Client: The target is a DUF433 domain-containing protein, possibly just one domain of it: MTMKELEKKLLALTPSEKSQAIQLLVESLSNTWQGIEKTQGVCGGDARIAKTRIPIWSLVNYRIMGANDVRILQEFPHLSAADLANAWAYAEAHPEEIQAAIARNEEP

My starting binder is an antibody Fv: VH: QVQLVQSGAEVKKPGASVKVSCKAFGYTFTWHDIHWVRQAPGQGLEWVGWIDTFNGRTNYAQKFQGRVTMTRDTSISTAYMELSRLRSDDTAVYYCARDLGEVDDLDIWGQGTMVTVSS VL: DIQMTQSPSSVSASVGDRVTIACRASESIDDNLNWYQQRPGKAPQLLIYAADDLESGVPSRFSGSGSGTDFTLTINSLQPEDFATYYCQQLQNDVATFGGGTKLEIK

In silico complex, binder last:
């Protein structure tokens, strides 16, 4: 379907249908985490900071071990504070996923 | 000062094994992975593999599968590469390098270890 | 594995010249490409990461460009200390690959 076809269909919706479509799209986009990616074959498919090989679970582990954001940014100088904030937001929303990833990545 | 210091040069006969060490200074060893890269005399860089310094998992270049073993000892911040069944074409300088982890940039390299395989 | 083809294999240039080195990947690697400088007898040093980002302390006469499969390293106003071999490198799917290298000789 072309964007022109999609536009025509969206504009033909009733006001109620438009409201429902907007809510659906907002919910779909709210499940897309800014600056976080999952890719099969990268970090074992675990959530990571986009365009890096730094998985969210490892950052959480460093925090559990007592590191603060300043220490982490010093050791990862190409990361921004925004990258780290996005990582924390993701981890707070997915605590069971992150805990499972930590367990999978413990020494065998 | 962040640095990687490698063990000294080795001379080996074909069929033997060599184990090269790489000690990390000035950073948190388990937060950054270690890659091994070799360079035969007059040749380019060849990736051998990497080790996750936190959990000890490894990934090796296909060419070295079955002959290379990478390990680490977190208590002394040291990574190791052992290459077995040596051949004359394994003669090279072997480097360890820190993977910063961001875009897999190898930002700090060891000084290199010359391994000579001759009969 | 992704193959990296680097060209030219060597180049001879004068101080002040502009030099361009190319690197081609056998499949798309987005901007996941790094450049290294290796002076004779020394370990490689990271020069550029993520295709076009300069490592700290690298002079601004170095620049990188490209994405996907075709990448370039440019040295504007070549200096005597730039005599070295240059390598591109990618890491995708936990496997790293280096280009064959470009030896830059100063006339």
């Amino acid at each position: 379907m072309t964007m022109k076809e999609l536009e025509k269909k969206l504009l033909a919706l009733t006001p109620s249908e438009k409201s429902q479509a907007i809510q659906l799209l907002v919910e779909s986009l709210s499940n897309t985490w800014q600056g976080i990616e999952k890719t099969q074959g990268v970090c074992g498919g675990d959530a990571r900071i986009a365009k890096t090989r730094i998985p969210i679970w490892s950052l959480v582990n460093y925090r559990i071990m007592g590191a603060n954001d300043v220490r982490i940014l010093q050791e990862f100088p190409h990361l921004s504070a925004a990258d780290l904030a996005n990582a924390w937001a993701y981890a707070e929303a997915h605590p069971e996923e992150i805990q499972a990833a930590i367990a999978r990545n413990e020494e065998p | 000062q962040v640095q990687l210091v490698q063990s000294g040069a080795e001379v080996k006969k074909p069929g033997a094994s060599v184990k090269v060490s790489c000690k990390a200074f000035g950073y948190t060893f388990t937060w950054h992975d270690i890659h091994w890269v070799r360079q035969a005399p007059g040749q380019g860089l060849e990736w051998v593999g990497w080790i996750d310094t936190f959990n000890g998992r490894t990934n090796y270049a296909q060419k070295f599968q079955g002959r290379v073993t990478m390990t680490r000892d977190t208590s002394i911040s040291t990574a190791y590469m052992e290459l077995s069944r040596l051949r004359s074409d394994d003669t090279a300088v072997y480097y360890c390098a820190r993977d910063l982890g961001e875009v897999d940039d190898l930002d700090i390299w060891g000084q290199g270890t010359m391994v000579t395989v001759s009969s | 594995d992704i193959q990296m083809t680097q060209s030219p294999s060597s180049v001879s240039a004068s101080v002040g010249d502009r030099v361009t080195i190319a690197c081609r990947a056998s499949e798309s690697i987005d901007d996941n490409l790094n450049w290294y400088q290796q002076r004779p007898g020394k370990a490689p040093q990271l020069l550029i990461y993520a295709a076009d980002d300069l490592e700290s302390g690298v002079p601004s006469r170095f620049s990188g460009s490209g994405s996907g499969t075709d990448f370039t390293l440019t040295i504007n106003s070549l200096q005597p200390e730039d005599f070295a071999t240059y390598y591109c490198q990618q890491l995708q799917n936990d496997v790293a690959t280096f280009g064959g290298g470009t030896k830059l000789e100063i006339k």

Where does it sit?

Consultant: On a site spanning a hydrophobic patch around Tyr62 and Phe76, loops bearing Arg53 and His78, a helix carrying Trp57 and Asn61, and the tail from Arg104 to Pro108. All structures and outcomes here are computed, not measured. Binder residues are marked heavy or light; the others are the target's. Numbering runs sequentially along each chain.

Client: What is heavy Y27K+R57Y+G101I likely to do to binding?

Consultant: Heavy Tyr27 grazes Glu75, heavy Arg57 hydrogen-bonds to Arg104 and Asn105, and heavy Gly101 pairs backbones with Arg53. The mutant likely diminishes binding greatly. No reliable pose emerges, so contacts cannot tell us which change is responsible. The starting design remains the current lead.

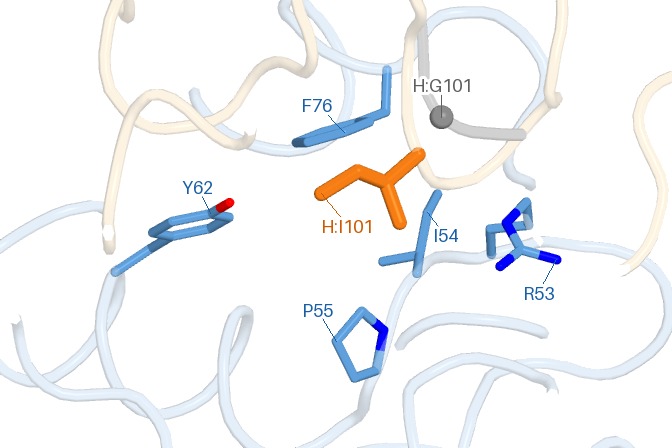
Heavy G101I overlaid on the earlier pose, with the old residue gray, the new one orange, and target residues including Arg53 and Phe76 blue. In every panel, a dashed line is a polar contact in that particular model; some don't hold up in repeat predictions, and the text doesn't count them.

Client: Say what heavy R57K+D105S with light L91R does to the interaction.

Consultant: Heavy Arg57 holds the target's tail, heavy Asp105 hydrogen-bonds to His78, and light Leu91 brushes Arg53. The predicted interaction loosens. Heavy Lys57 keeps only the Arg104 bond, heavy Ser105 releases His78, and light Arg91 makes a backbone hydrogen bond to Arg53 but brings two positive charges together. Lost bonds and repulsion may both contribute.

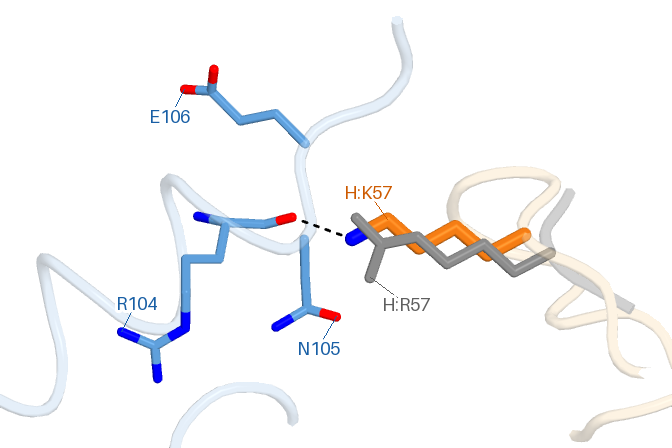
Heavy R57K beside target Arg104, Asn105 and Glu106.

Client: Is heavy W31Y+N55S+E102D expected to be a better binder than the current lead?

Consultant: Heavy Trp31, in CDR-H1, nestles against Tyr62, Ala67, Arg71, Ile72, Glu75 and Phe76. Heavy Asn55 bonds to Asn105's backbone, while heavy Glu102 lies along Phe76 to His78 and hydrogen-bonds to that histidine. No, the mutant is predicted to be poorer. Heavy Tyr31 reaches only Tyr62, Glu75 and Phe76, heavy Ser55 touches Asn105 without bonding, and heavy Asp102 trades Pro77 for Leu79. Thinner coverage of the hydrophobic patch is one plausible cause.

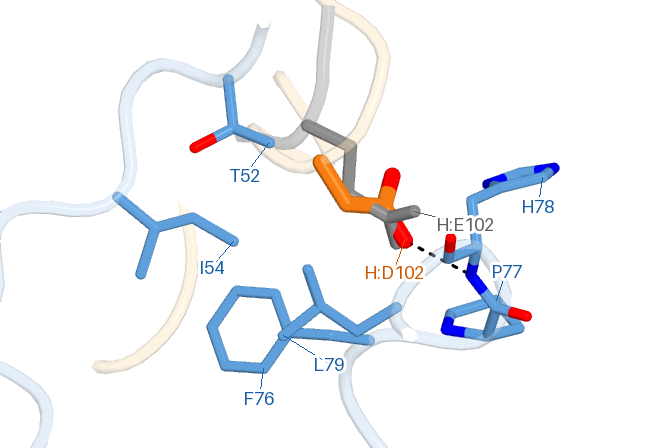
Heavy E102D with target Phe76, Pro77, His78 and Leu79.

Client: Is heavy G101S beneficial, detrimental or neutral?

Consultant: That CDR-H3 glycine meets Arg53 backbone to backbone. The prediction is neutral, so glycine stays. Serine preserves the bond, and heavy Arg57 adds contacts with Glu107 and Pro108 to no clear benefit. A small side chain apparently fits.

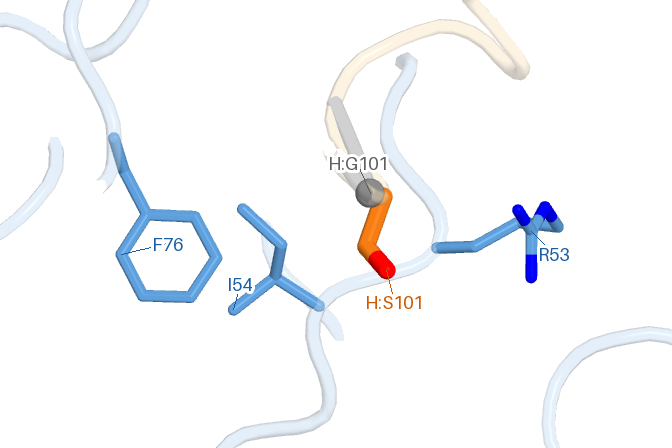
Heavy G101S near target Arg53, Ile54 and Phe76.

Client: I only have budget for mutants predicted to improve binding. Does heavy W31E+G101F+E102N qualify?

Consultant: The original residues engage the hydrophobic patch, Arg53 and the His78 loop, respectively. It doesn't; predicted binding falls sharply, with no dependable pose. A charge on the patch or crowding in CDR-H3 could be at fault, but these cannot be separated.

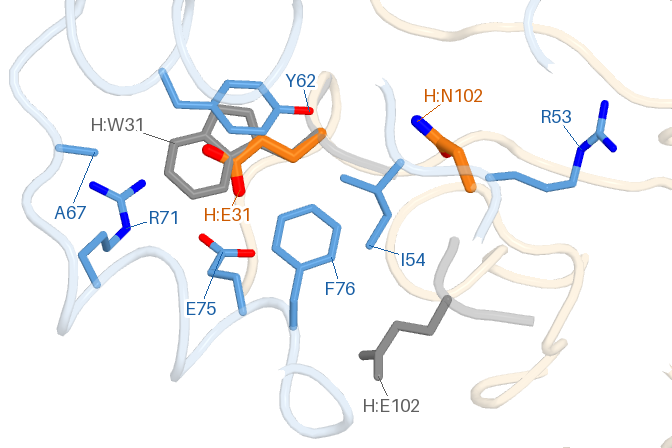
Heavy W31E+E102N overlaid on the earlier pose, near target Arg53, Tyr62 and Phe76.

Client: Does heavy T28H+W31L+V103D sacrifice modelled binding strength?

Consultant: Heavy Thr28 hydrogen-bonds to Arg71 and Glu75, heavy Trp31 covers the patch, and heavy Val103 skims Lys51. Yes, a great deal of predicted strength goes. The binder's placement becomes uncertain, perhaps because two neighboring CDR-H1 anchors are disturbed at once.

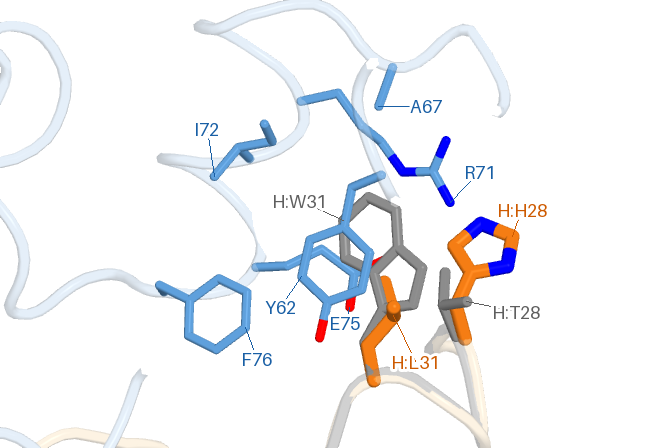
Heavy T28H+W31L overlaid on the earlier pose, near target Tyr62, Arg71 and Glu75.

Client: How is heavy W31M+F54Q+L100V likely to affect binding?

Consultant: Besides the tryptophan, this replaces heavy Phe54, which rests on Trp57 and Met65, and heavy Leu100, which rests on Pro77. It likely diminishes binding. Heavy Met31 covers less of the patch, heavy Gln54 bonds to Asn61 but leaves Trp57, and heavy Val100 hardly reaches Pro77. The new hydrogen bond seemingly cannot repay the lost packing.

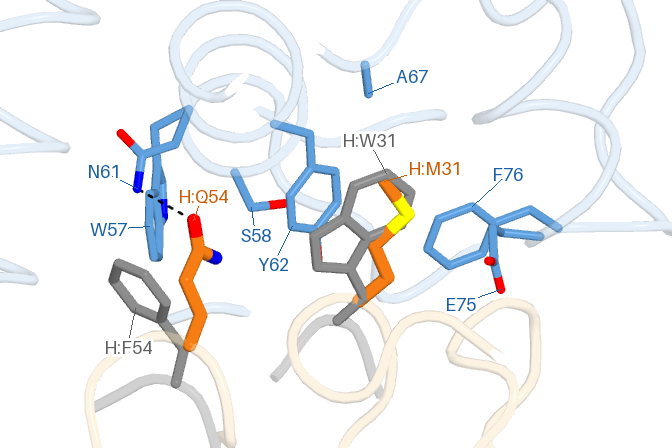
Heavy W31M+F54Q with target Trp57, Asn61, Tyr62 and Phe76.

Client: Tell me what heavy E102D alone does to the interaction.

Consultant: The glutamate lies against Phe76, Pro77 and His78, bonding to the histidine's backbone and side chain. The modelled interaction tightens, making this the current lead. Aspartate keeps those bonds and touches Leu79 instead of Pro77, while heavy Val103 settles against His78. The shorter side chain probably lets the loops fit more closely. This also implicates heavy W31Y+N55S in the earlier loss.

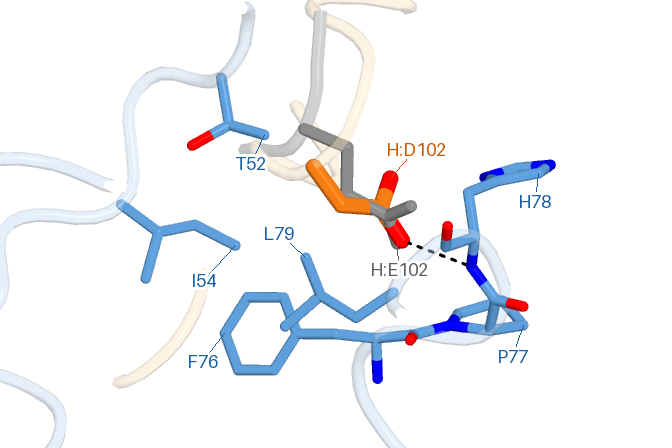
Heavy E102D among target Ile54, Phe76, His78 and Leu79.

Client: Is heavy W31Y+N55S with light V95I predicted to bind better than the current lead?

Consultant: Heavy Trp31 still spans the patch, heavy Asn55 now only brushes Asn105 and Glu107, and light Val95 has no lasting contact. No, it is expected to be far poorer. Heavy Tyr31 again misses Ala67, Arg71 and Ile72, and heavy Arg57 loses its Arg104 bond. The other two changes leave their own contacts much as they were, so the smaller ring is the main suspect, though it isn't isolated.

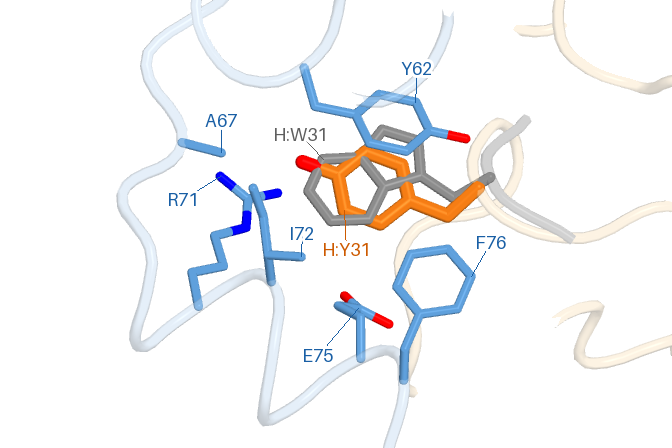
Heavy W31Y with target Tyr62, Ala67, Arg71 and Ile72.

Client: Choose a label for heavy W31M+L100Y with light Y49L: beneficial, detrimental or neutral.

Consultant: Heavy Trp31 and heavy Leu100 cover the patch and Pro77, while light Tyr49, a framework residue, touches and hydrogen-bonds to His78. Strongly detrimental, by prediction. Without a trustworthy pose, the loss cannot be traced to particular contacts.

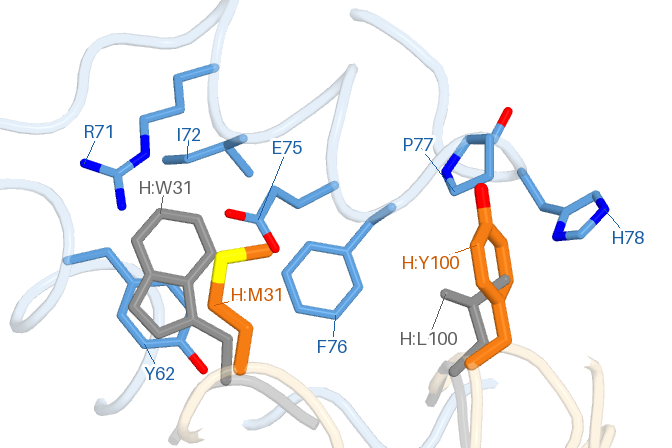
Heavy W31M+L100Y overlaid on the earlier pose, near target Tyr62, Phe76 and Pro77.

Client: Does heavy D105N earn a place in my budget?

Consultant: In the current lead, that aspartate only grazes His78. It doesn't; predicted binding is flat, so the change is set aside. Asparagine grazes His78 too, suggesting the charge matters little in this setting.

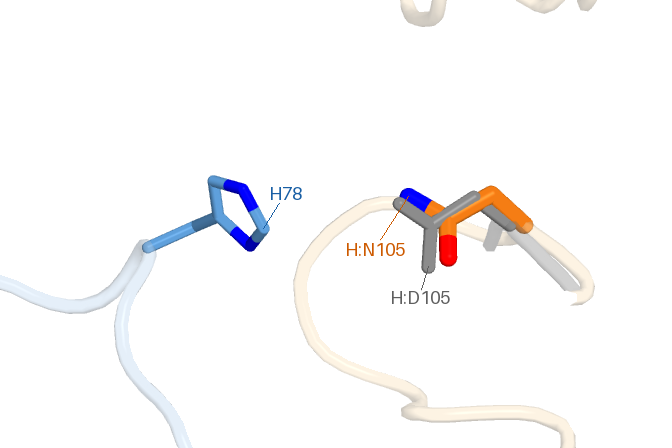
Heavy D105N beside target His78.

Client: Does heavy F54Y+L106F with light D94I give up any computed binding strength?

Consultant: Heavy Phe54 leans on Trp57, heavy Leu106 has no stable target contact, and light Asp94 forms a salt bridge with Arg53. No, predicted strength improves, and all three changes enter the current lead. Heavy Tyr54 keeps Trp57 and adds a hydrogen bond to Asn61, while heavy Arg57 gains Glu107 and Pro108. Heavy Phe106 stays off the target, and the salt bridges from light 94 and heavy Arg72 disappear. Tyrosine's ring plus hydroxyl is an attractive explanation, but the credit belongs to the set.

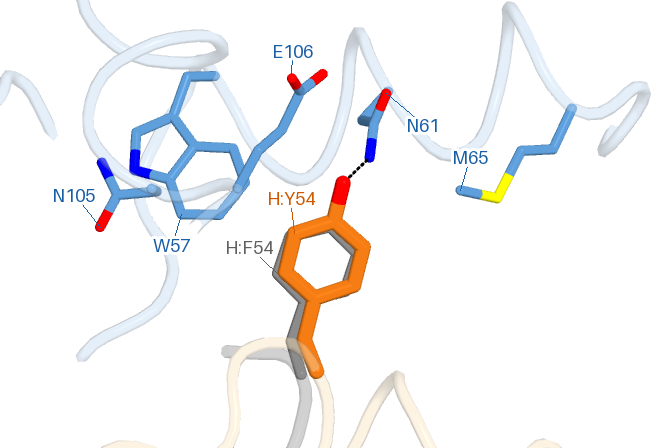
Heavy F54Y with target Trp57, Asn61 and Met65.

Client: What is the likely effect of heavy Y54E+N55S+V103I?

Consultant: Heavy Tyr54 holds Trp57 and Asn61, heavy Asn55 bonds to Asn105's backbone, and heavy Val103 touches His78. Binding likely diminishes a great deal. Heavy Ile103 retains His78, but heavy Glu54 and heavy Ser55 disengage, and heavy Arg57 loses its bonds to the tail. These CDR-H2 contacts appear to depend on one another.

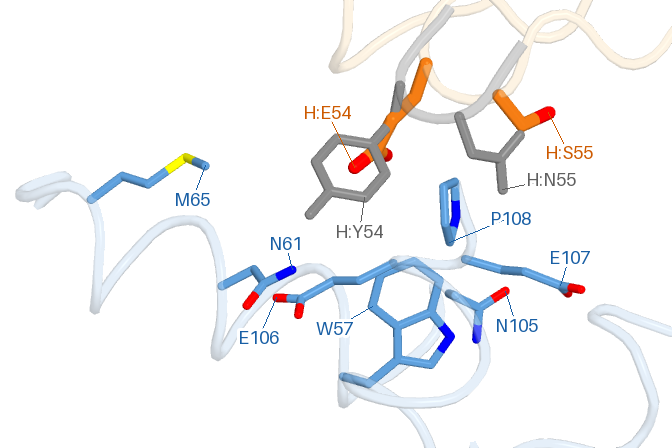
Heavy Y54E+N55S near target Trp57, Asn61 and Asn105.

Client: Say what heavy Y27K+N55E+R57L does to the interaction.

Consultant: Heavy Tyr27 skims Glu75, while heavy Asn55 and heavy Arg57 hydrogen-bond to the tail. The computed interaction loosens drastically, and no convincing pose remains. Glutamate and leucine side chains cannot donate those hydrogen bonds, which may be part of the reason.

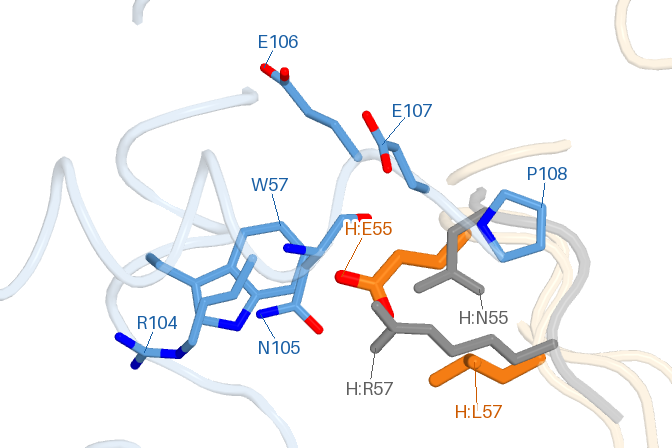
Heavy N55E+R57L overlaid on the earlier pose, beside target Arg104 through Pro108.

Client: Is heavy Y54N modelled as a better binder than the current lead?

Consultant: The tyrosine sits against Trp57 and bonds to Asn61. No, the mutant is predicted to be much poorer. Asparagine holds neither partner, and heavy Asn55 and heavy Arg57 lose their bonds to the tail's backbone. This single change suggests that the aromatic ring braces the surrounding loop.

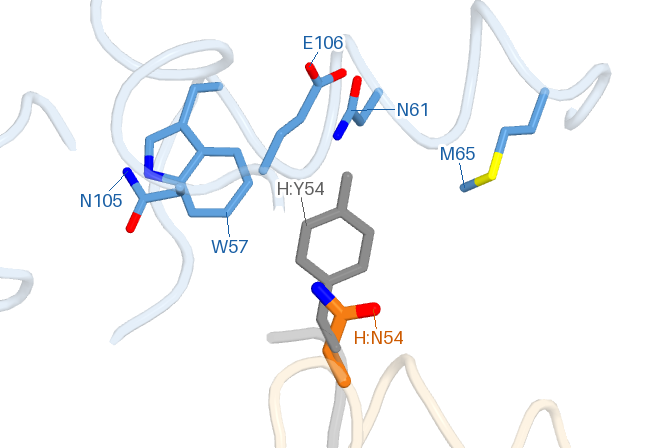
Heavy Y54N with target Trp57, Asn61 and Asn105.

Client: Would you call heavy D33G beneficial, detrimental or neutral?

Consultant: Heavy Asp33 makes only glancing contact with Arg53. Neutral is the prediction, and aspartate is retained. Glycine gives up that contact, which presumably contributes little in this design.

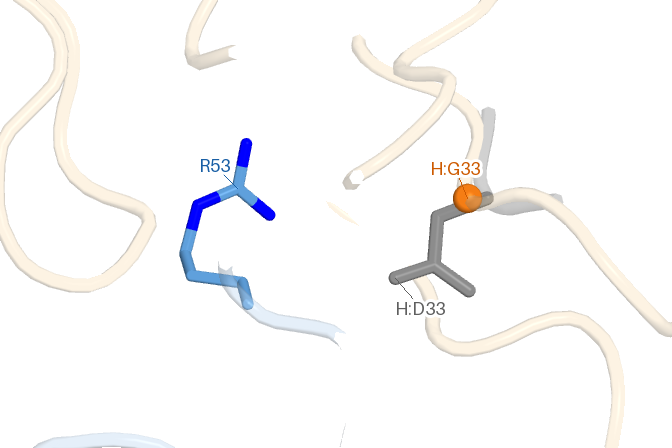
Heavy D33G beside target Arg53.

Client: Does heavy G101E+D102S+D104S qualify for my budget?

Consultant: Heavy Gly101 bonds to Arg53's backbone, heavy Asp102 grips the His78 loop, and heavy Asp104 forms a salt bridge with Arg53. It doesn't; expected binding goes down. Heavy Glu101 takes over contacts with Phe76 and His78, heavy Ser102 moves against Arg53, and heavy Ser104 has no charge to pair with it. CDR-H3 seems to rearrange to keep an acid at His78, compensating only partly.

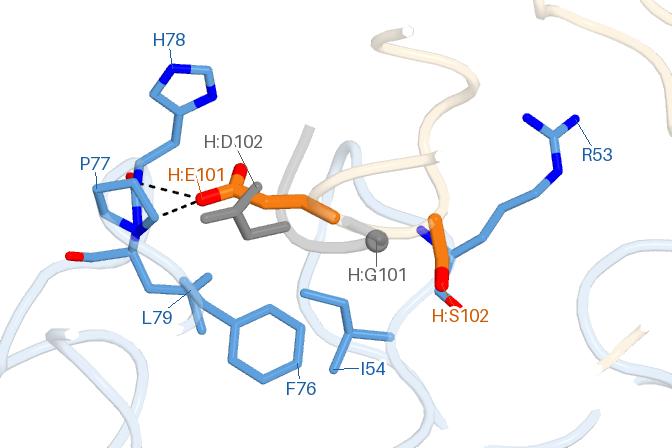
Heavy G101E+D102S near target Arg53, Phe76 and His78, with the old binder overlaid on the new pose.

Client: Does heavy D105N sacrifice expected strength in the current lead?

Consultant: Here the aspartate has no persistent target contact. No, predicted strength improves, and the change is kept. Asparagine also stays off the target, but heavy Asp33 gains a salt bridge with Arg53, and light Asn93 bonds to Gly41's backbone. The effect is probably indirect, through loop shape or local charge. The same change is neutral in the earlier setting, so context appears to matter.

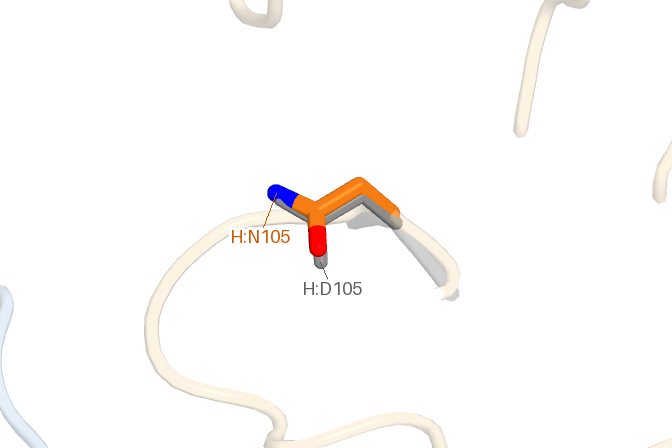
Heavy D105N, with no target residue near enough to be drawn.

Client: Which design is best overall?

Consultant: The one carrying heavy F54Y+E102D+D105N+L106F and light D94I. Its interface is confidently modelled, and it is predicted to bind far better than the start: VH: QVQLVQSGAEVKKPGASVKVSCKAFGYTFTWHDIHWVRQAPGQGLEWVGWIDTYNGRTNYAQKFQGRVTMTRDTSISTAYMELSRLRSDDTAVYYCARDLGDVDNFDIWGQGTMVTVSS VL: DIQMTQSPSSVSASVGDRVTIACRASESIDDNLNWYQQRPGKAPQLLIYAADDLESGVPSRFSGSGSGTDFTLTINSLQPEDFATYYCQQLQNIVATFGGGTKLEIK

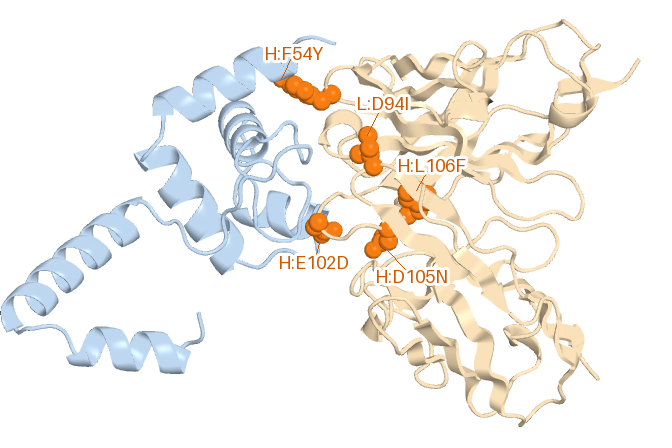
The whole final complex, with the target pale blue, the binder pale orange, and side chains that differ from the start as orange spheres.

Client: What does this target want from a binder?

Consultant: The predictions favor two aromatic anchors. Tryptophan at heavy 31 spans the hydrophobic patch, with heavy Thr28 and heavy His32 bonding to Glu75 alongside. At heavy 54 a ring lies against Trp57, and tyrosine also reaches Asn61. Hydrogen-bond donors, heavy Asn55 and heavy Arg57, secure the tail.

In CDR-H3 they favor heavy Leu100 against Pro77, a small residue at heavy 101, and aspartate at heavy 102 for His78, assisted by light Tyr49. Acids at heavy 33, 99 and 104 pair with Arg53 in the best design, where heavy 105 does better as an uncharged asparagine.

They argue against losing the ring at heavy 54. On evidence from combined changes only, they also disfavor replacing heavy Trp31, adding bulk at heavy 101, removing the donors that hold the tail, and placing positive charge beside Arg53.